# Tuning a minibinder against a YCII-related domain-containing protein

The target is a YCII-related domain-containing protein from Lactobacillales.

Target sequence: MYLINVSIKEKFSNQSATERLKQHQHWFGKYFDEGKFLMVGPSKTHELSGVILAQVESREELDQILSEDVYFPNGAIYEVNEYVLSRISKDITLFEGK

Starting binder sequence: GREELREAIEAQKERLRRIVRNFYEGEGEGEPPSPEEIETPDDMARALAKMLALEAARASGSEEEARRVRRQVLRAFRGYLRRWLELAAELEAQ

Predicted starting complex, target first:
């Protein structure tokens, strides 16, 4: 399991920035629908930041998935940490949006 | 077949070209190589080296942030280039 903190370096609030955000949302939506991203959400602490929990076969696969994001490679910082999730609540989906 | 392998190779090239394009657009400055300058594995290695040199020369962020960007570029390039070379070897065996 990989946990990724994404920090976007977007400087402008213009049409191009809006289009990039839509592409970014499409990107993580695609991998969520494929079952490779198990959880995605915005940070409440840091602007233009979010978290991804990914289940992929290798770090190489993860790096390829990250490279497909519109902000890659220098429009965002991707902090990757690998975890073993010792426990996952069966009720996790009741807390979407919390 | 041979046509599927050629298409897969071209897909790897296009992914690498997209990373190069995004790098130059993400900084807002600089002159990207043309697509014609990115045709062979050696062209990709030269494009990678130039991007790493440009990132090292930039004063836009912390040294740690610059190291992370360089690492991100290197990991992605290695993955796509390795896959390209594997597909090219398979095509030659056909």
């Amino acid at each position: 399991m990989y946990l990724i903190n994404v920090s976007i370096k977007e400087k402008f609030s213009n049409q191009s920035a809006t289009e990039r955000l839509k592409q970014h949302q499409h990107w993580f939506g695609k991998y969520f629908d494929e079952g490779k991203f198990l959880m995605v959400g915005p940070s409440k602490t840091h602007e233009l930041s979010g978290v991804i929990l990914a289940q992929v076969e290798s770090r190489e696969e993860l790096d390829q998935i990250l490279s497909e994001d519109v902000y890659f490679p220098n429009g965002a910082i991707y902090e990757v940490n690998e975890y073993v999730l010792s426990r996952i609540s069966k009720d996790i989906t009741l807390f979407e949006g919390k | 077949g041979r046509e599927e392998l050629r298409e897969a190779i071209e897909a790897q090239k296009e992914r690498l070209r997209r990373i190069v394009r995004n790098f130059y657009e993400g900084e807002g400055e600089g002159e990207p190589p043309s697509p014609e300058e990115i045709e062979t594995p050696d062209d990709m290695a030269r494009a990678l080296a130039k991007m790493l040199a440009l990132e090292a020369a930039r004063a836009s962020g912390s040294e740690e942030e610059a190291r992370r960007v360089r690492r991100q570029v290197l990991r992605a390039f290695r993955g796509y280039l390795r896959r390209w070379l594997e597909l090219a070897a398979e095509l030659e065996a056909q």

Every structure and binding effect described here is predicted by computation, not measured.

## Trial 1: What follows from mutating the binder's Ile19 to His, Arg75 to Leu, Arg82 to Lys and Arg83 to Gln?

Result: Predicted affinity falls sharply against the starting design, the first baseline, and no reliable pose emerges. In the baseline, Ile19 in helix 1 rests on target Phe72 and Pro73, while Arg75 and Arg82 in helix 3 form salt bridges with target Asp63 and Glu60. Disturbing any of these could be responsible.

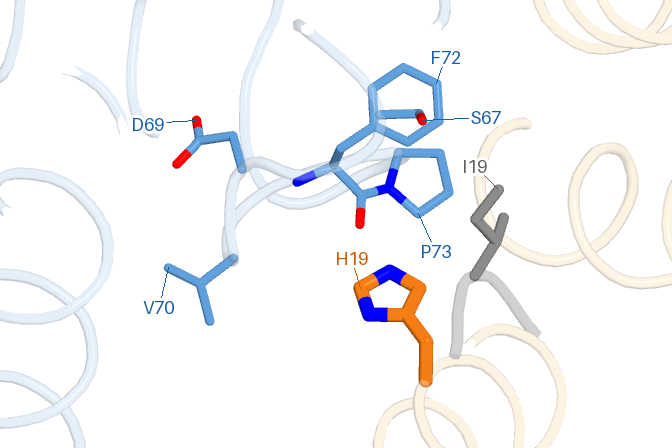
Ile19 to His, overlaid on the baseline pose near target Phe72 and Pro73, with the old side chain gray, the new one orange and target residues blue. Dashes in these pictures mark polar contacts in a single prediction; the description keeps to bonds found in a majority of the models.

## Trial 2: What does Trp84 to Tyr do in helix 3?

Result: The variant is predicted to bind more weakly. Neither ring steadily touches the target, so the effect is probably indirect. Contacts shift elsewhere, with binder Phe23 losing its backbone hydrogen bond to target Asn74.

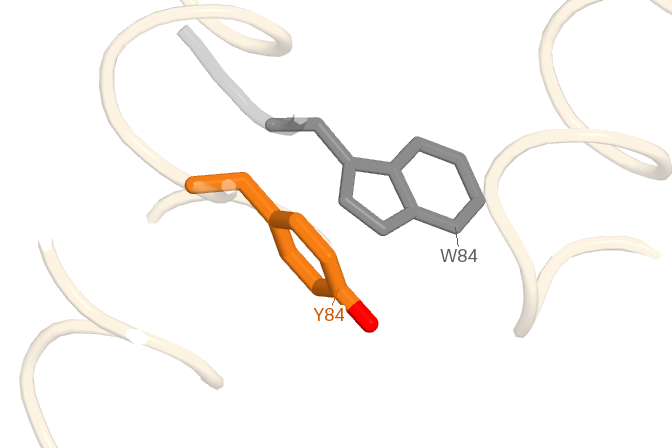
Trp84 to Tyr, with no target residue close enough to draw.

## Trial 3: How does Arg82 to Gln fare?

Result: Predicted affinity falls steeply, leaving the pose uncertain. Neutral glutamine cannot reproduce arginine's salt bridge with target Glu60, which suggests that this charge pair helps anchor helix 3.

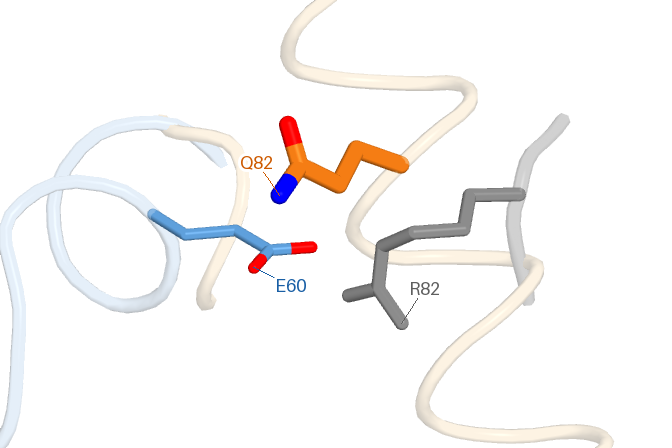
Arg82 to Gln, overlaid on the baseline pose beside target Glu60.

## Trial 4: What about Arg18 to Lys, Phe23 to Ile, Ala76 to Leu and Arg82 to Lys?

Result: The variant is predicted to bind much more weakly, without a dependable pose. Phe23 in helix 1 lies against target Pro73 and Asn74 in the baseline, and Ala76 in helix 3 meets target Phe72, where leucine may be too bulky. Lys82 retains the charge but shortens the reach. No single cause is isolated.

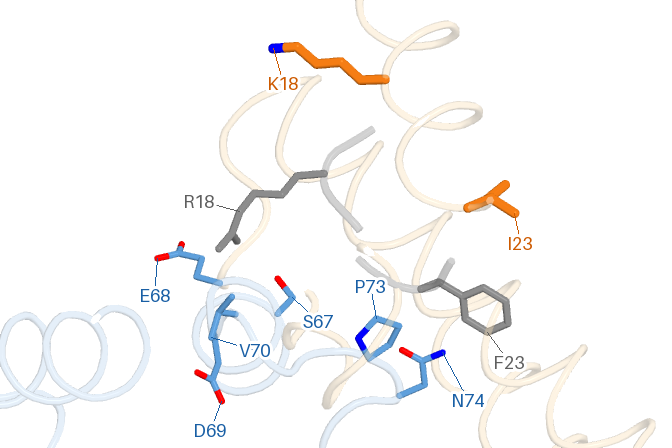
Phe23 to Ile and Arg18 to Lys, overlaid on the baseline pose near target Glu68, Pro73 and Asn74.

## Trial 5: What happens in helix 3 with Gln72 to Trp and Arg75 to Tyr?

Result: Predicted affinity falls a long way, and the binder has no clear placement. The baseline's Gln72 hydrogen-bonds to the target backbone at Pro73, Ala76 and Tyr78, a network tryptophan is unlikely to match. Tyr75 also gives up the charge that pairs with target Asp63.

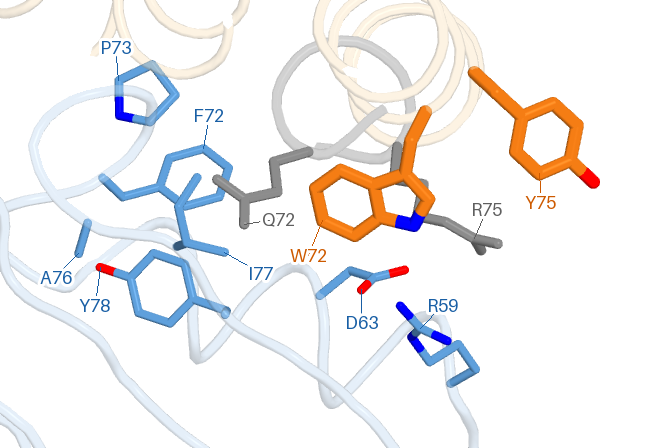
Gln72 to Trp and Arg75 to Tyr, overlaid on the baseline pose near target Asp63, Phe72 and Tyr78.

## Trial 6: What is the effect of Arg83 to Phe in helix 3?

Result: This variant is predicted to bind far more weakly and lacks a trustworthy pose. Arg83 has no steady target partner, so contacts do not explain the loss.

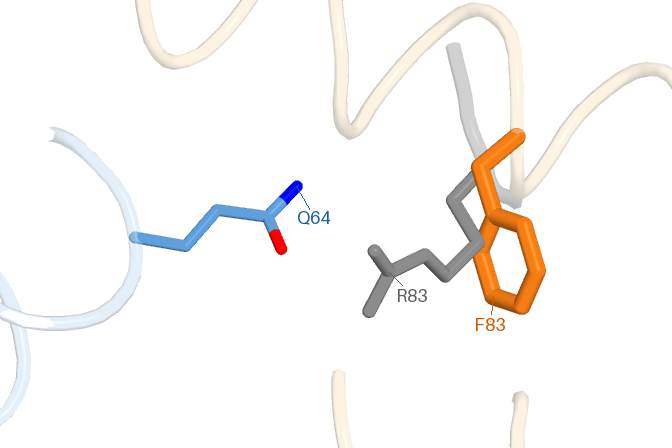
Arg83 to Phe, overlaid on the baseline pose near target Gln64.

## Trial 7: And Arg83 to Glu?

Result: Predicted affinity again falls sharply, with the pose unresolved. Both replacements remove a positive charge, so arginine may offer longer-range attraction to the acidic target helix bearing Glu60 and Asp63.

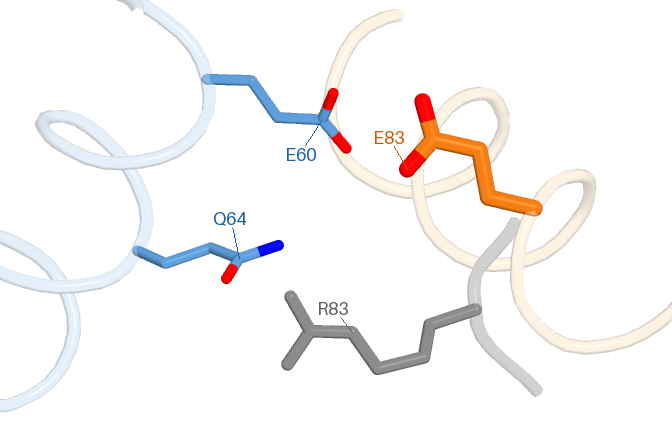
Arg83 to Glu, overlaid on the baseline pose near target Glu60 and Gln64.

## Trial 8: How do Glu65 to Gln and Val73 to Phe act together in helix 3?

Result: The pair is predicted to bind much more weakly, and no convincing pose forms. Gln65 lacks the charge for glutamate's salt bridge with target Lys9, and a ring at position 73 might crowd target Pro73, which valine touches. Either could matter.

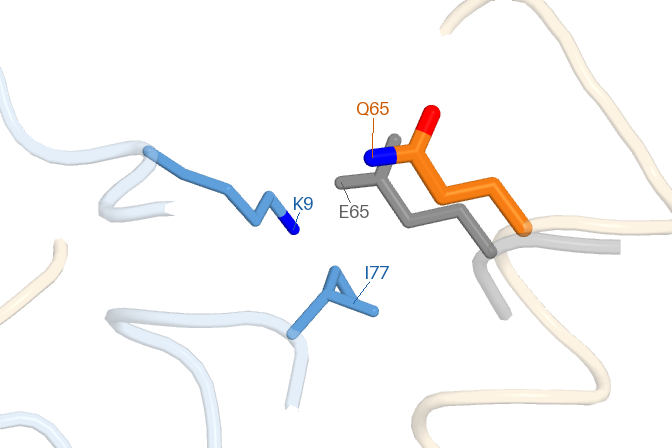
Glu65 to Gln, with target Lys9 and Ile77.

## Trial 9: What comes of Val73 to Leu?

Result: Predicted affinity rises, and this design becomes the baseline. Like valine, leucine contacts target Pro73, but it may fill the space better and generally suits helices more. The gain comes although binder Gln72 loses its hydrogen bond to target Ala76.

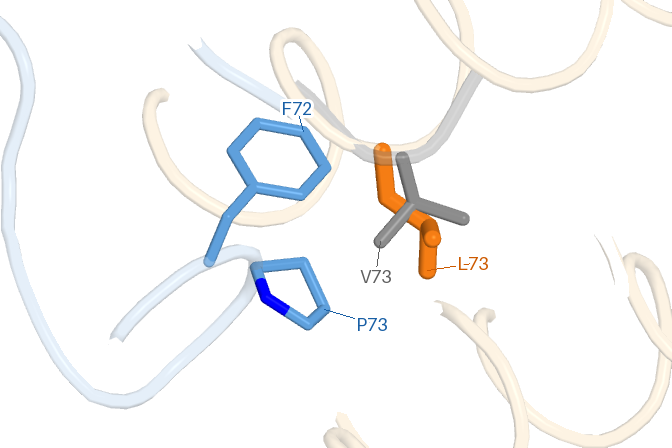
Val73 to Leu, with target Phe72 and Pro73.

## Trial 10: What do Phe23 to Ile and Arg75 to Asn do?

Result: There is a large fall in predicted affinity, and the pose becomes unreliable. Isoleucine offers target Pro73 and Asn74 less surface than phenylalanine, and asparagine may not reach target Arg59 and Asp63 as arginine does. Their effects cannot be separated.

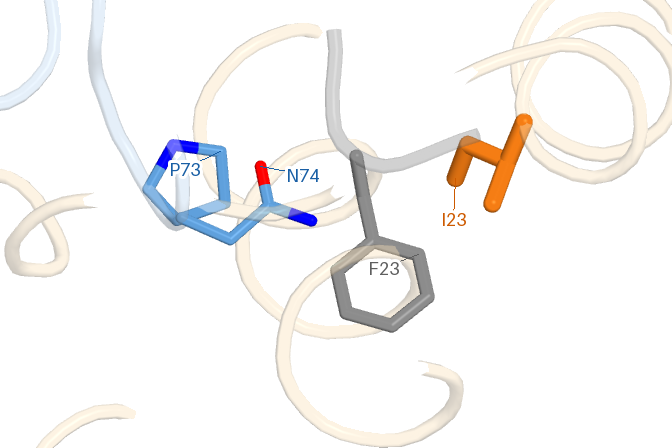
Phe23 to Ile, overlaid on the baseline pose near target Pro73 and Asn74.

## Trial 11: What follows from Arg15 to Lys, Phe23 to Ser, Gly26 to Thr and Glu65 to Asp?

Result: The variant is predicted to bind more weakly. In helix 1, Lys15 gains a salt bridge with target Glu68, and Thr26 settles against target Asn74. However, Ser23 loses its hold on Asn74, and the shorter Asp65 only grazes target Ile77. The lost packing may outweigh the additions.

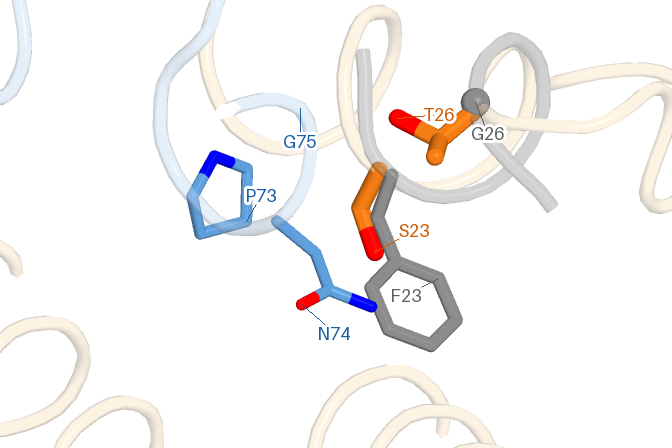
Phe23 to Ser and Gly26 to Thr, with target Pro73, Asn74 and Gly75.

## Trial 12: How do Arg15 to Ile and Arg18 to Tyr fare in helix 1?

Result: Predicted affinity falls greatly, with no settled pose. In the baseline, Arg15 brushes target Glu68 and Arg18 hydrogen-bonds to its backbone. Removing two positive charges beside an acidic residue plausibly weakens the attraction.

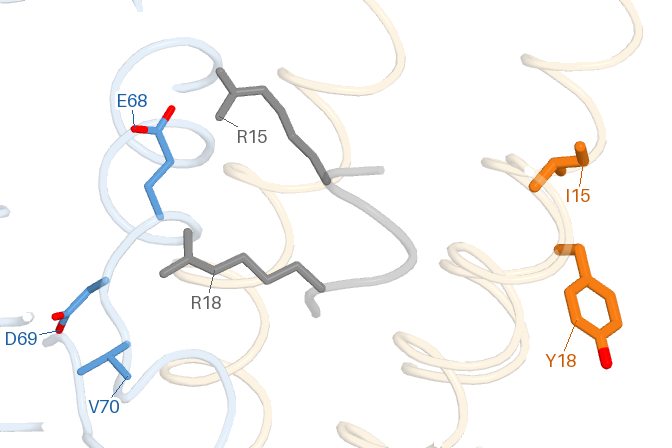
Arg18 to Tyr and Arg15 to Ile, overlaid on the baseline pose near target Glu68 and Asp69.

## Trial 13: What about Glu7 to Arg, Gly26 to Gln, Glu27 to Ile and Ala56 to Glu?

Result: The design is predicted to bind more tightly, and all four mutations enter the baseline. Where glycine scarcely meets target Asn74, the amide-bearing Gln26 hydrogen-bonds to the target loop's backbone at Val70, Tyr71, Phe72, Asn74 and Gly75. Ile27 keeps glutamate's packing on Asn74, while positions 7 (helix 1) and 56 (helix 2) make no steady contact. Gln26 is a plausible contributor but is not tested alone.

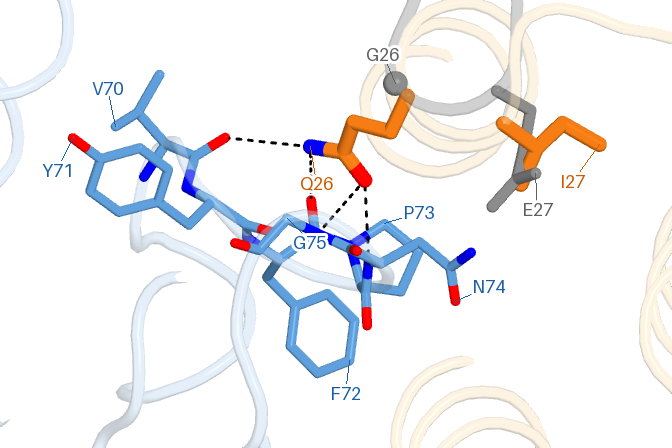
Gly26 to Gln and Glu27 to Ile, with target residues Val70 through Gly75.

## Trial 14: What does Ile19 to Val do?

Result: Predicted affinity falls. Valine, one carbon smaller, still meets target Phe72 but loses Pro73. Binder Arg15 also stops packing against target Glu68, suggesting that helix 1 sits less snugly.

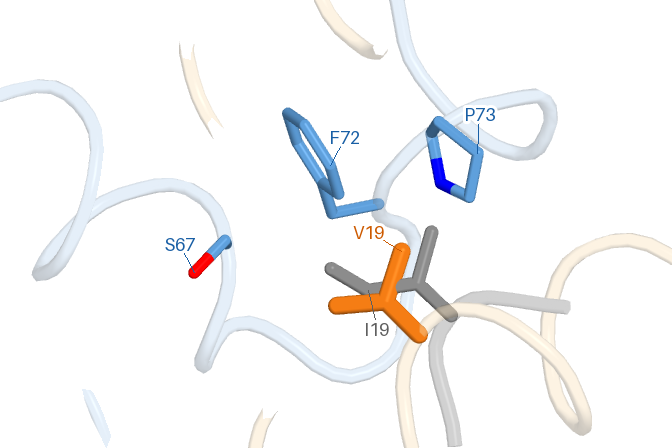
Ile19 to Val, with target Ser67, Phe72 and Pro73.

## Trial 15: What if Ile19 to Val comes with Lys50 to Glu?

Result: This pair is predicted to bind more weakly than the baseline. Position 50, in helix 2, has no steady target contact. Val19 now touches both target Phe72 and Pro73, so losing Pro73 cannot be the whole explanation for valine's cost. Arg15's packing on target Glu68 is again missing.

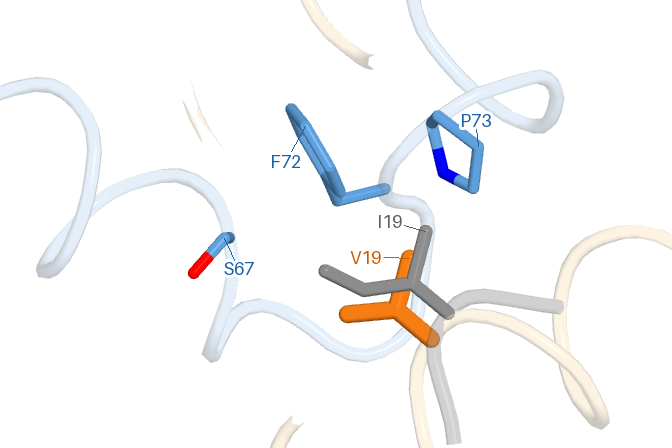
Ile19 to Val, with target Ser67, Phe72 and Pro73.

## Trial 16: And Ile19 to Val with Arg75 to Ala?

Result: Predicted affinity falls here too. Val19 loses target Pro73, while Ala75 still touches target Asp63 and removes a like charge near target Arg59. Any relief from that repulsion apparently fails to offset the smaller side chains.

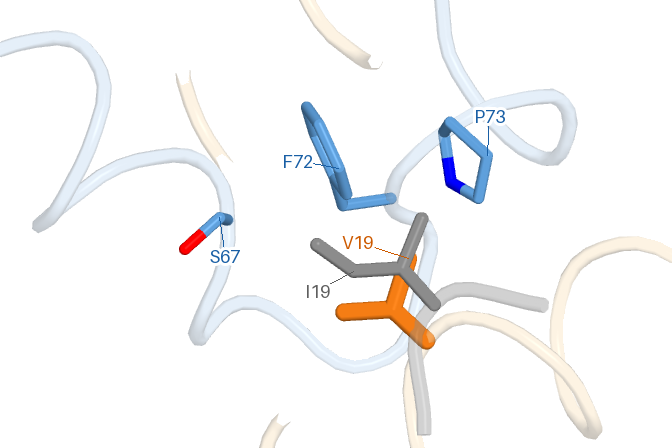
Ile19 to Val, with target Ser67, Phe72 and Pro73.

## Trial 17: What happens with Ile19 to Glu and Phe23 to Glu?

Result: The variant is predicted to bind far more weakly, and its placement is uncertain. Both original side chains cover the nonpolar rings of the target loop, Ile19 at Phe72 and Pro73, and Phe23 at Pro73. Burying carboxylates there is probably costly.

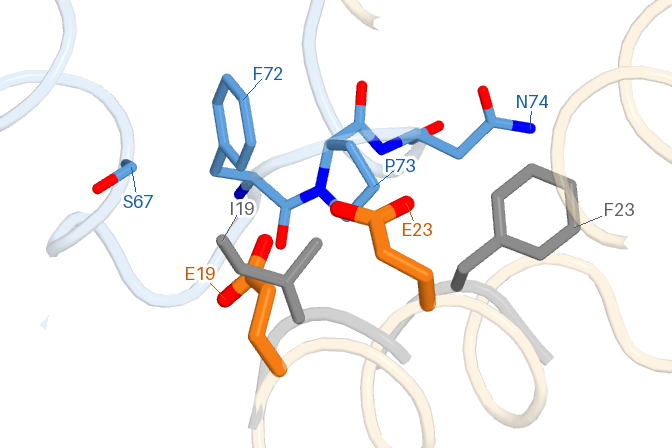
Ile19 to Glu and Phe23 to Glu, overlaid on the baseline pose near target Phe72 and Pro73.

## Trial 18: What do Arg68 to Leu and Gln72 to Asn do in helix 3?

Result: Predicted affinity rises sharply, and both mutations are kept. Leu68 trades arginine's salt bridge with target Glu79 for packing against that residue, while still contacting target Ile77. The shorter Asn72 stops packing on target Tyr78 but retains the hydrogen bond to its backbone and the contact with target Phe72. Compact side chains may seat the helix better against this strand, though neither mutation is isolated.

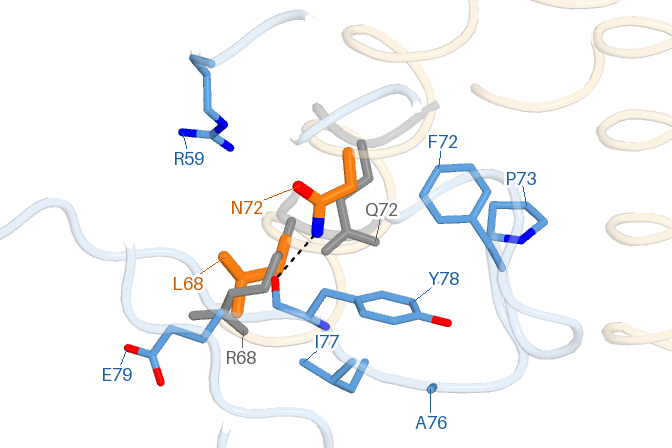
Gln72 to Asn and Arg68 to Leu, with target Phe72, Ile77, Tyr78 and Glu79.

## Which design comes out ahead?

The design from trial 18, which also carries the mutations of trials 9 and 13, is the best overall. It is predicted to bind much more tightly than the start, with a confidently modelled interface.

Final binder sequence: GREELRRAIEAQKERLRRIVRNFYEQIGEGEPPSPEEIETPDDMARALAKMLALEEARASGSEEEARLVRRNLLRAFRGYLRRWLELAAELEAQ

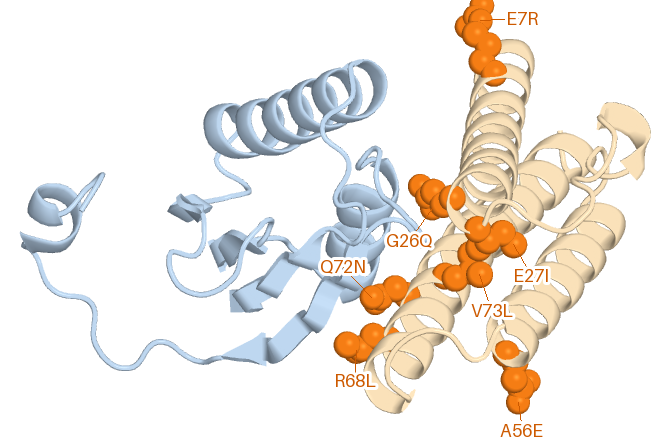
The final complex, with the target pale blue, the binder pale orange and side chains that differ from the start as orange spheres.

## What does this target want from a binder?

The predictions favor nonpolar cover for target Phe72 and Pro73, supplied by binder Ile19, Phe23, Leu73 and Ala76. Ile19 over valine and Leu73 over valine are both supported by single mutations.

The favored design also offers amides to the target backbone, with Asn22 and Gln26 on the loop and Asn72 at target Tyr78, and sets the nonpolar Leu68 against target Ile77. Around the target's acidic helix, the predictions favor arginines: binder Arg82 pairs with Glu60, Arg75 with Asp63, and Arg15 and Arg18 engage Glu68.

They argue against shrinking position 19, placing acids over the target's nonpolar rings, or replacing Arg82, Arg83 or Trp84, even though the last two make no steady contact. Added bulk at binder positions 72 and 76 also looks risky, though it is tested only alongside other mutations.